# Tuning a helical minibinder against a DUF3558 protein

A lone arginine stands out among the tyrosines and small hydrophobic residues of this site on the DUF3558 domain-containing protein from a Cyclobacteriaceae bacterium. The starting 75-residue minibinder forms a salt bridge with it while laying its third helix across the target's strands. All structures here are computed, and each change in binding is a prediction of interface quality rather than a measurement.

Target: MNRYTHSFIVLITLGLVACSSKQESTVETATPSKEVDTETLKANLKSQVCAFLTIAEVATITGIAEEMGSVSGYDGTTGHYCSYNWNDFGKEIKFAYVFSTFGNIEKVAESLAMFKASDSLEPVTLNVGEKAAFWGEGNSRLSVFYTDVQLYVDMLKTDFTDKKSIAIKIVEKALE

Starting binder: MKDEDEAISIVLSYAKKMIKNVDNEEAVLEIYNALRKEMREKGYTDDELDAVLFFVLMLFASDLEFIKIRKTVKK

Folding the sequences together gives this model.
């Protein structure tokens, strides 16, 4: 053990330099922290939602094997959702989004005002260009607001210990 | 869907009533059954109703209200 003490001090010095060099990896691996272009977001979200955020991507985040799951989606003009199901584990996750373009009504803005006024919602910060985001008191729902789009992750039919963290990672992955 | 603005308007009206009555399961179920009857009479499918209701509740229900209504109408 005495050798480790001396080597440890030297390795800390080298580790600092190596960590700095590794973290300065500038190989055009773009930092994801950019402004969200709402028009591009809306165009991407109008395609099939289950192809936009795949079960493979959700499986990676949750750690449950992709081949044990299935998807079912709804793609309408009101909104879109994909349900990712692992029936053998009794788990269902929904990723959803709603546009506020119908009837020129500010439904997303009205919803945001209601969420901000609620004392039962936890504000969260995702750094994905959102106007606001909230985690629900039922420990099951992440809501993410843009000017004219609301995104959702519904974790109600899951028993993950870290539901909020998983929901945040799902939104981060969908918006890469 | 034939007239999405009509469907959203109808469903939103009933959803607000469900939210106001969220602690009365019998009232919520009666409101939902009335909604289903009106939507069918206007030519919408149950799937179209349920999808629009899902989105309207996601927009306007608190987390606990959404959970309670979902349990009542989706047993």
């Amino acid at each position: 053990m005495n050798r480790y003490t001396h080597s440890f001090i030297v390795l800390i010095t080298l580790g600092l330099v190596a960590c700095s060099s590794k973290q300065e990896s500038t190989v055009e691996t773009a930092t994801p922290s950019k402004e969200v272009d709402t028009e591009t977001l809306k165009a991407n979200l109008k395609s099939q939602v289950c192809a936009f955020l795949t079960i493979a991507e959700v499986a990676t985040i949750t750690g449950i094997a992709e081949e044990m799951g299935s998807v079912s989606g709804y793609d309408g003009t009101t909104g879109h959702y994909c349900s990712y199901n692992w029936n053998d584990f009794g788990k269902e996750i929904k990723f959803a989004y709603v546009f506020s373009t119908f009837g020129n009504i500010e439904k997303v803005a009205e919803s945001l005002a209601m969420f901000k006024a609620s004392d039962s919602l936890e504000p969260v910060t995702l750094n994905v260009g959102e106007k606001a985001a909230f985690w629900g008191e039922g420990n099951s729902r992440l809501s993410v607001f843009y000017t004219d789009v609301q995104l959702y992750v519904d974790m109600l039919k899951t028993d993950f210990t870290d539901k909020k963290s998983i929901a945040i990672k799902i939104v981060e992955k969908a918006l890469e | 869907m034939k007239d999405e603005d009509e469907a959203i308007s109808i469903v939103l009206s009933y959803a607000k009533k469900m939210i106001k009555n969220v602690d009365n399961e019998e009232a919520v179920l009666e409101i939902y059954n009335a909604l289903r009857k009106e939507m069918r009479e206007k030519g919408y499918t149950d799937d179209e109703l349920d999808a629009v209701l899902f989105f309207v509740l996601m927009l306007f229900a608190s987390d606990l209200e959404f959970i309670k209504i979902r349990k009542t109408v989706k047993k």

Mutations are always in the binder. Each design is built on and compared with the reference, the best binder so far, which is initially the starting sequence.

## Design 1: L59N

Leu59 in helix 3 rests against target Val98, Lys107 and Ser111. The asparagine variant is predicted to bind far more weakly, with no reliable placement on the target. A polar amide is probably costly to bury beside the valine.

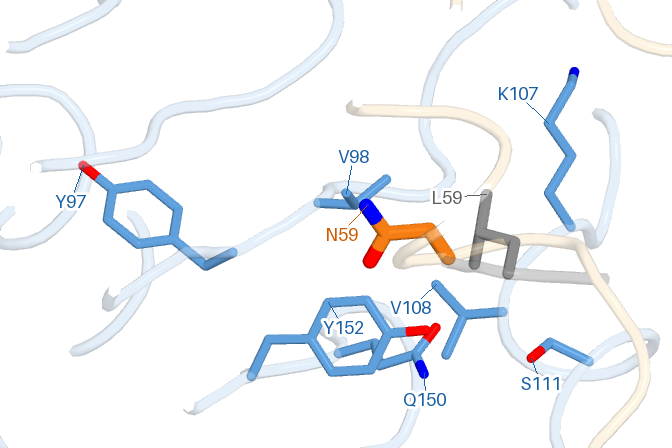
L59N overlaid on the reference pose, with the old side chain gray, the new one orange, and target residues including Val98, Lys107 and Ser111 blue. Each close-up shows one of several predicted models, with close polar atoms joined by dashes; the discussion ignores those that don't recur across predictions.

## Design 2: F60P+R70Y

Phe60 ends helix 3 against target Lys107 and Glu110, while Arg70 in helix 4 forms salt bridges with target Glu92 and Asp154. The pair underperforms badly in silico. No convincing complex emerges, and although proline may distort the helix, its effect cannot be separated from the tyrosine's.

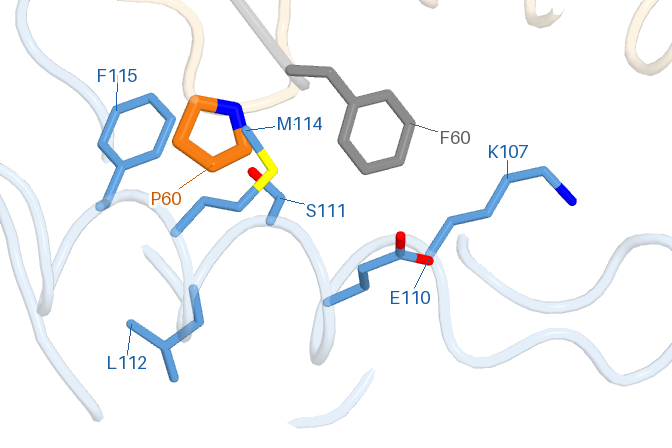
F60P overlaid on the reference pose, near target Lys107, Glu110 and Met114.

## Design 3: F54R

Phe54 in helix 3 lies on target Tyr81, Lys94 and Ala96. Arginine here is computed to be highly unfavorable, leaving the binding mode uncertain. The likely problem is trading a flat hydrophobic ring for a positive charge beside a lysine.

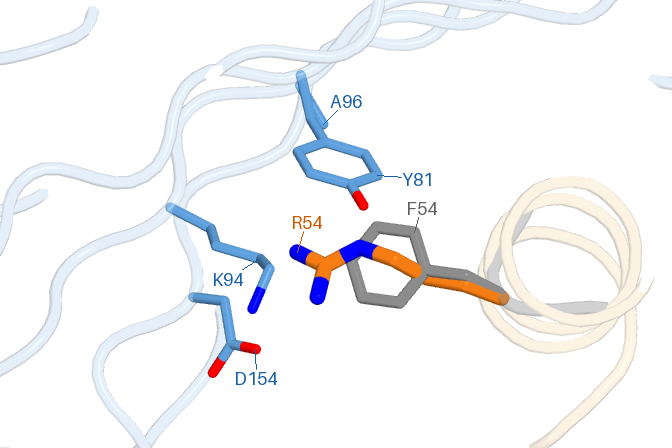
F54R on the reference pose, with target Tyr81, Lys94, Ala96 and Asp154.

## Design 4: A61E

Ala61, in the loop after helix 3, hydrogen bonds through its backbone to target Arg141. With glutamate, the binder is predicted to bind much more weakly and has no dependable pose. A backbone bond does not require alanine, so that contact alone cannot explain the loss.

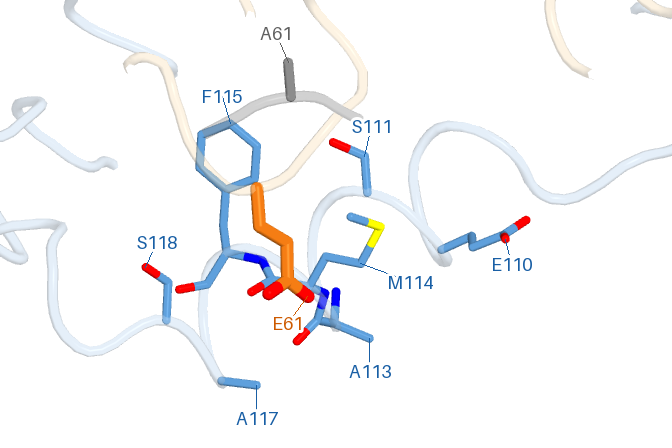
A61E on the reference pose, near target Glu110, Met114 and Phe115.

## Design 5: E4Q+D63E

Glu4 in helix 1 hydrogen bonds to target Thr77 and Thr78. Asp63 in helix 4 pairs with target Arg141 and bonds to the Gly138 backbone. This design underperforms the reference by a wide margin in silico, and its contacts are uncertain. Either mutation could upset precise polar geometry, one by removing a charge and the other by moving it outward.

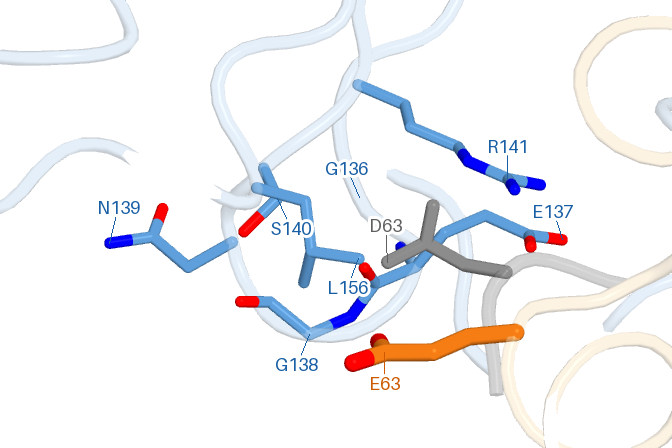
D63E beside target Gly136, Gly138 and Arg141.

## Design 6: E4D+L64A

Here Glu4, the partner of the target threonines, is shortened along with Leu64, which touches target Glu137 from helix 4. The combination is computed to be strongly unfavorable, with no trustworthy pose. Aspartate may fall short of the threonines, alanine may give up useful packing, or both.

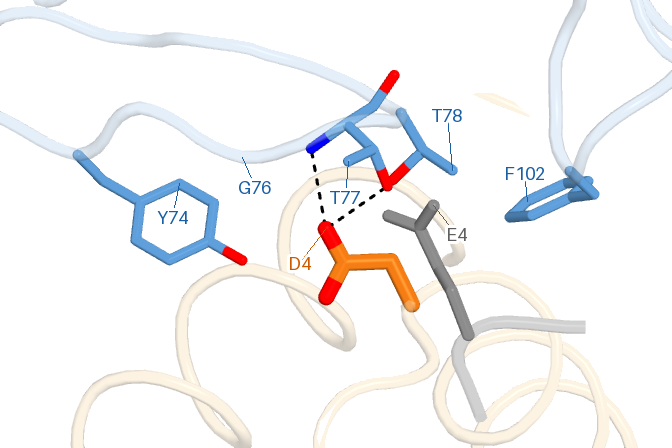
E4D near target Tyr74, Thr77 and Thr78.

## Design 7: D5H+A51E

Asp5 in helix 1 only grazes target Gly103, whereas Ala51 in helix 3 sits against target Tyr74. The variant is predicted to bind far more weakly and cannot be placed reliably. Crowding a carboxylate against the tyrosine is a plausible cause, though the histidine may contribute.

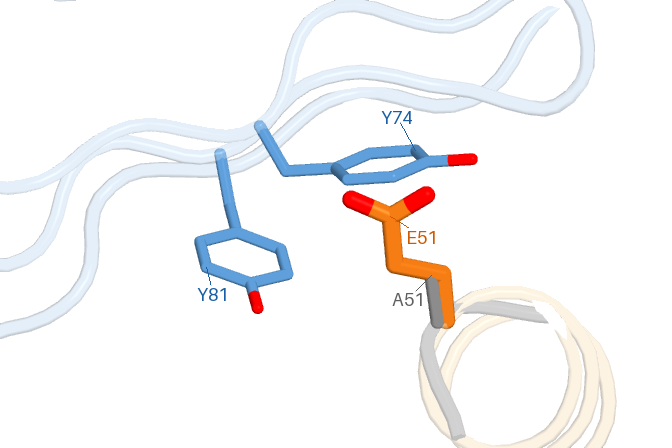
A51E on the reference pose, beside target Tyr74 and Tyr81.

## Design 8: F55L+L64P

Phe55 in helix 3 covers target Tyr74, Val98 and the stretch from Thr78 to Tyr81, and binder Leu64 meets target Glu137. In silico, the double mutant underperforms severely and yields no clear complex. Proline could disrupt helix 4, so this says little about leucine at position 55.

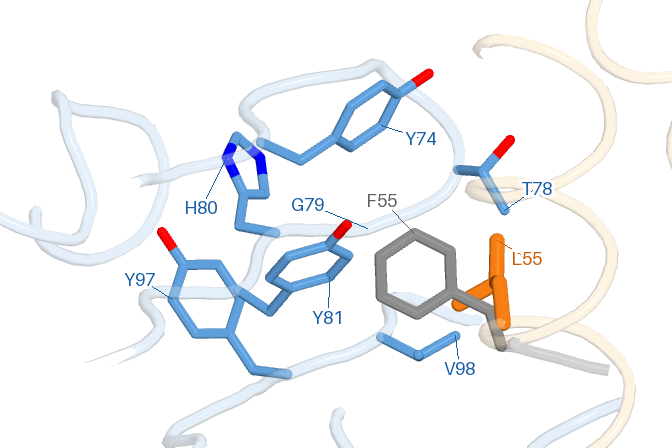
F55L on the reference pose, among target Tyr74, Gly79, Tyr81 and Val98.

## Design 9: L59I

Binder Leu59, next to target Val98, Lys107 and Ser111, now becomes its isomer. The swap is computed to be very unfavorable, and the pose is unresolved. Since both asparagine and isoleucine do poorly, the position probably depends on leucine's shape as well as its hydrophobicity.

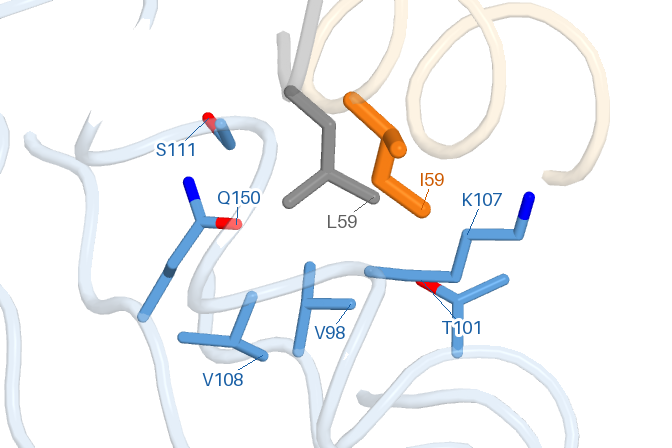
L59I with target Val98, Lys107, Val108 and Ser111.

## Design 10: D5L+R70D

Binder Asp5 sits at the fringe near target Gly103, and binder Arg70 pairs with target Glu92 and Asp154. This design is predicted to bind more weakly. Its contacts cannot be assigned with confidence, but the new aspartate may be repelled by those target acids. The leucine's share is unknown.

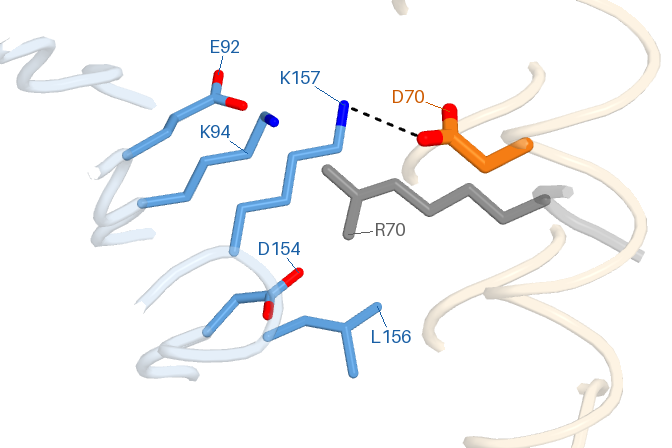
R70D near target Glu92, Lys94 and Asp154.

## Design 11: D47L+F55I

Both positions are in helix 3. Asp47 has no consistent target contact, while Phe55 spreads over the patch around target Tyr74, Tyr81 and Val98. The pair outperforms the starting binder in silico and becomes the reference.

Leu47 now reaches target Ser72, and Ile55 keeps target Tyr74, Gly79 and Val98. Binder Ala51 gains target Tyr81, although the hydrogen bonds from binder Leu59 to target Ser111 and from binder Asp63 to target Gly138 disappear. A longer hydrophobic face with a smaller residue at 55 may seat the helix better, but neither mutation is tested alone.

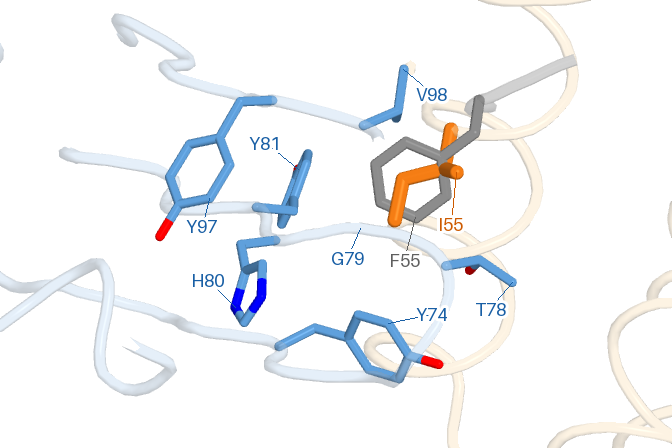
F55I among target Tyr74, Gly79, Tyr81 and Val98.

## Design 12: I55Y+R70Y

In the new reference, binder Ile55 contacts target Tyr74, Gly79 and Val98, and binder Arg70 still bridges to target Glu92 and Asp154. Installing both tyrosines is computed to be strongly unfavorable, with no credible pose. A bulky ring with a hydroxyl may fit poorly at 55, though R70Y was also part of an earlier loss.

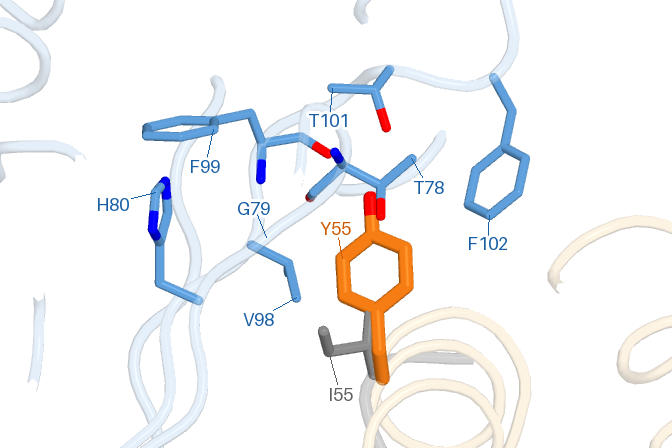
I55Y on the reference pose, near target Gly79, Val98 and Phe102.

## Design 13: A51S

Binder Ala51 now nestles against target Tyr74 and Tyr81. The serine variant is predicted to bind much more weakly, and its placement is uncertain. Burying a hydroxyl against these rings probably costs more than it returns, consistent with the earlier result involving glutamate here.

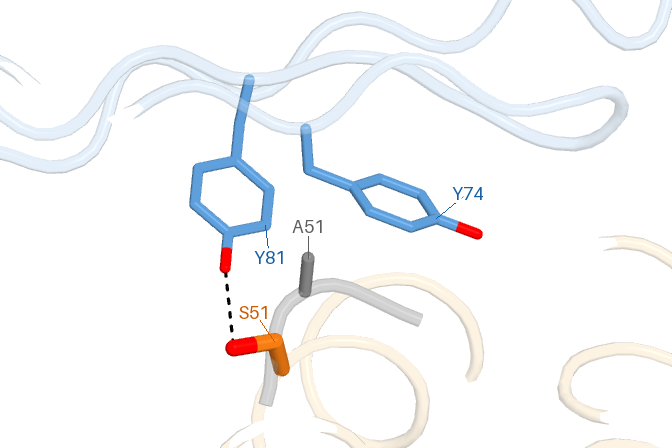
A51S beside target Tyr74 and Tyr81.

## Design 14: I67F

Ile67 in helix 4 only brushes target Glu137, Gly138, Ser140 and Arg141. Phenylalanine is computed to be favorable and is carried forward. The ring settles against target Gly138 and Leu156, plausibly filling space that isoleucine left open. Elsewhere, binder Leu47 gains target Tyr81, while binder Val52 loses target Tyr74.

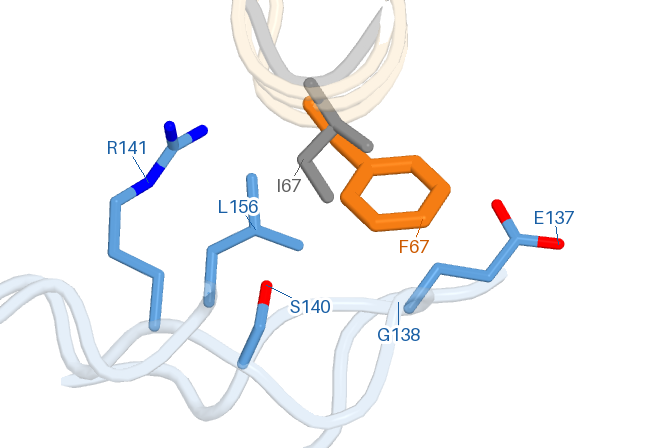
I67F with target Glu137, Gly138, Arg141 and Leu156.

## Design 15: F54M+F60Y

Binder Phe54 now spans target Tyr81, Lys94, Ala96, Tyr152 and Asp154, and binder Phe60 leans on target Lys107. The design underperforms heavily in silico.

The binder shifts, and Met54 loses target Ala96 and Asp154 while Tyr60 stays on Lys107. Binder Ile55 and Leu59 also leave target Phe102. Together with F54R, this suggests that position 54 needs its ring, although F60Y may share the responsibility.

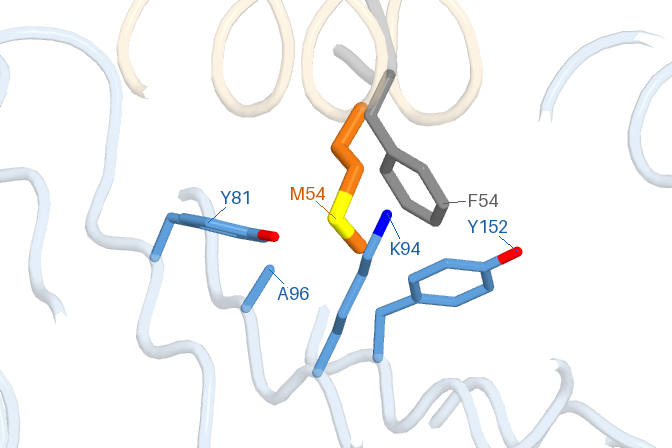
F54M with the reference binder overlaid on the new pose, near target Tyr81, Lys94, Ala96 and Tyr152.

## Design 16: F60Q+R70F

Binder Phe60 touches target Lys107. Binder Arg70 pairs with target Asp154 and contacts Leu156, but also lies close to the target's positive Lys94. The variant is predicted to bind more tightly and takes over as the reference.

Gln60 meets target Ile105, as do binder Ile8 and Val56, while Phe70 merely skims target Leu156. The gain may come from closer packing around Ile105 or from relieving repulsion with Lys94, and the two mutations cannot be separated. The salt bridge is evidently dispensable in this combination.

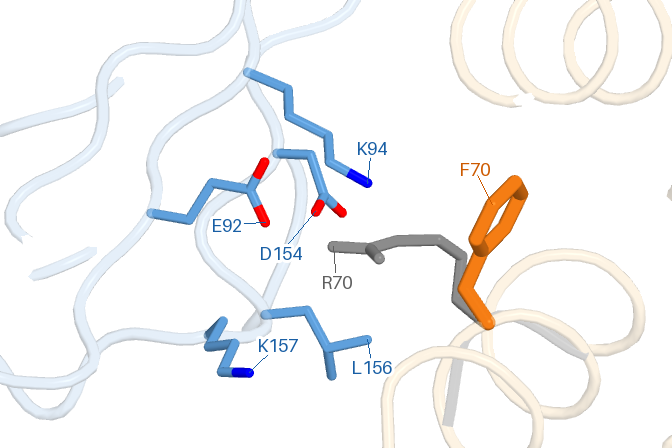
R70F near target Lys94, Asp154 and Leu156.

## Design 17: L12Q+A61R

Leu12 in helix 1 lightly touches target Asn104, and the binder's loop residue Ala61 just reaches target Met114 and Phe115. These mutations are computed to be highly unfavorable, so the reference stands.

Gln12 contacts target Ile105, but Arg61 finds no lasting partner. Binder Val52 and Ile55 lose target Tyr74, and binder Leu47 loses target Tyr81. Helix 3 may be seated less well, though the contacts do not show which mutation causes this.

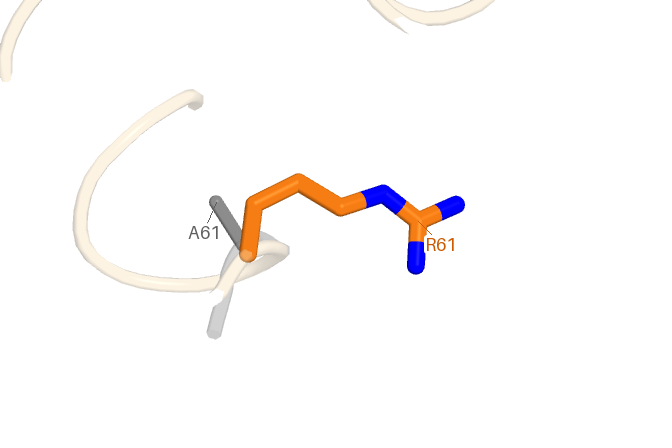
A61R, with no target residue close enough to be drawn.

## What the predictions favor

The best binder is design 16, which carries D47L+F55I+F60Q+I67F+R70F. It has a confidently modelled interface and is predicted to bind far more tightly than the start.

Final binder: MKDEDEAISIVLSYAKKMIKNVDNEEAVLEIYNALRKEMREKGYTDLELDAVLFIVLMLQASDLEFFKIFKTVKK

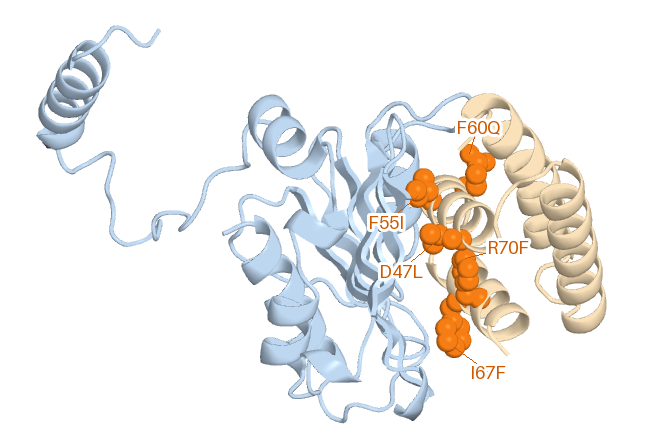
The final complex, with the target pale blue, the binder pale orange and side chains that differ from the start as orange spheres.

The predictions favor a closely fitted hydrophobic face on helix 3. Binder Ala51 stays small and nonpolar against target Tyr74 and Tyr81, binder Phe54 lays a ring across target Tyr81 and Ala96, and binder Leu59 keeps its particular branching beside target Val98. Binder Leu47 and Ile55 are favored as a pair, as are Gln60 and Phe70. The clearest single gain is binder Phe67, an aromatic ring against target Gly138 and Leu156.

At the edges, the best model retains binder Glu4 at target Thr77 and binder Asp63 at target Arg141, although these were only changed in double mutants. The predictions argue against polar or charged residues at binder positions 51, 54 and 59 and long charged ones at 61. More tentatively, they also discourage prolines in the contacting helices and tyrosine or aspartate at 70.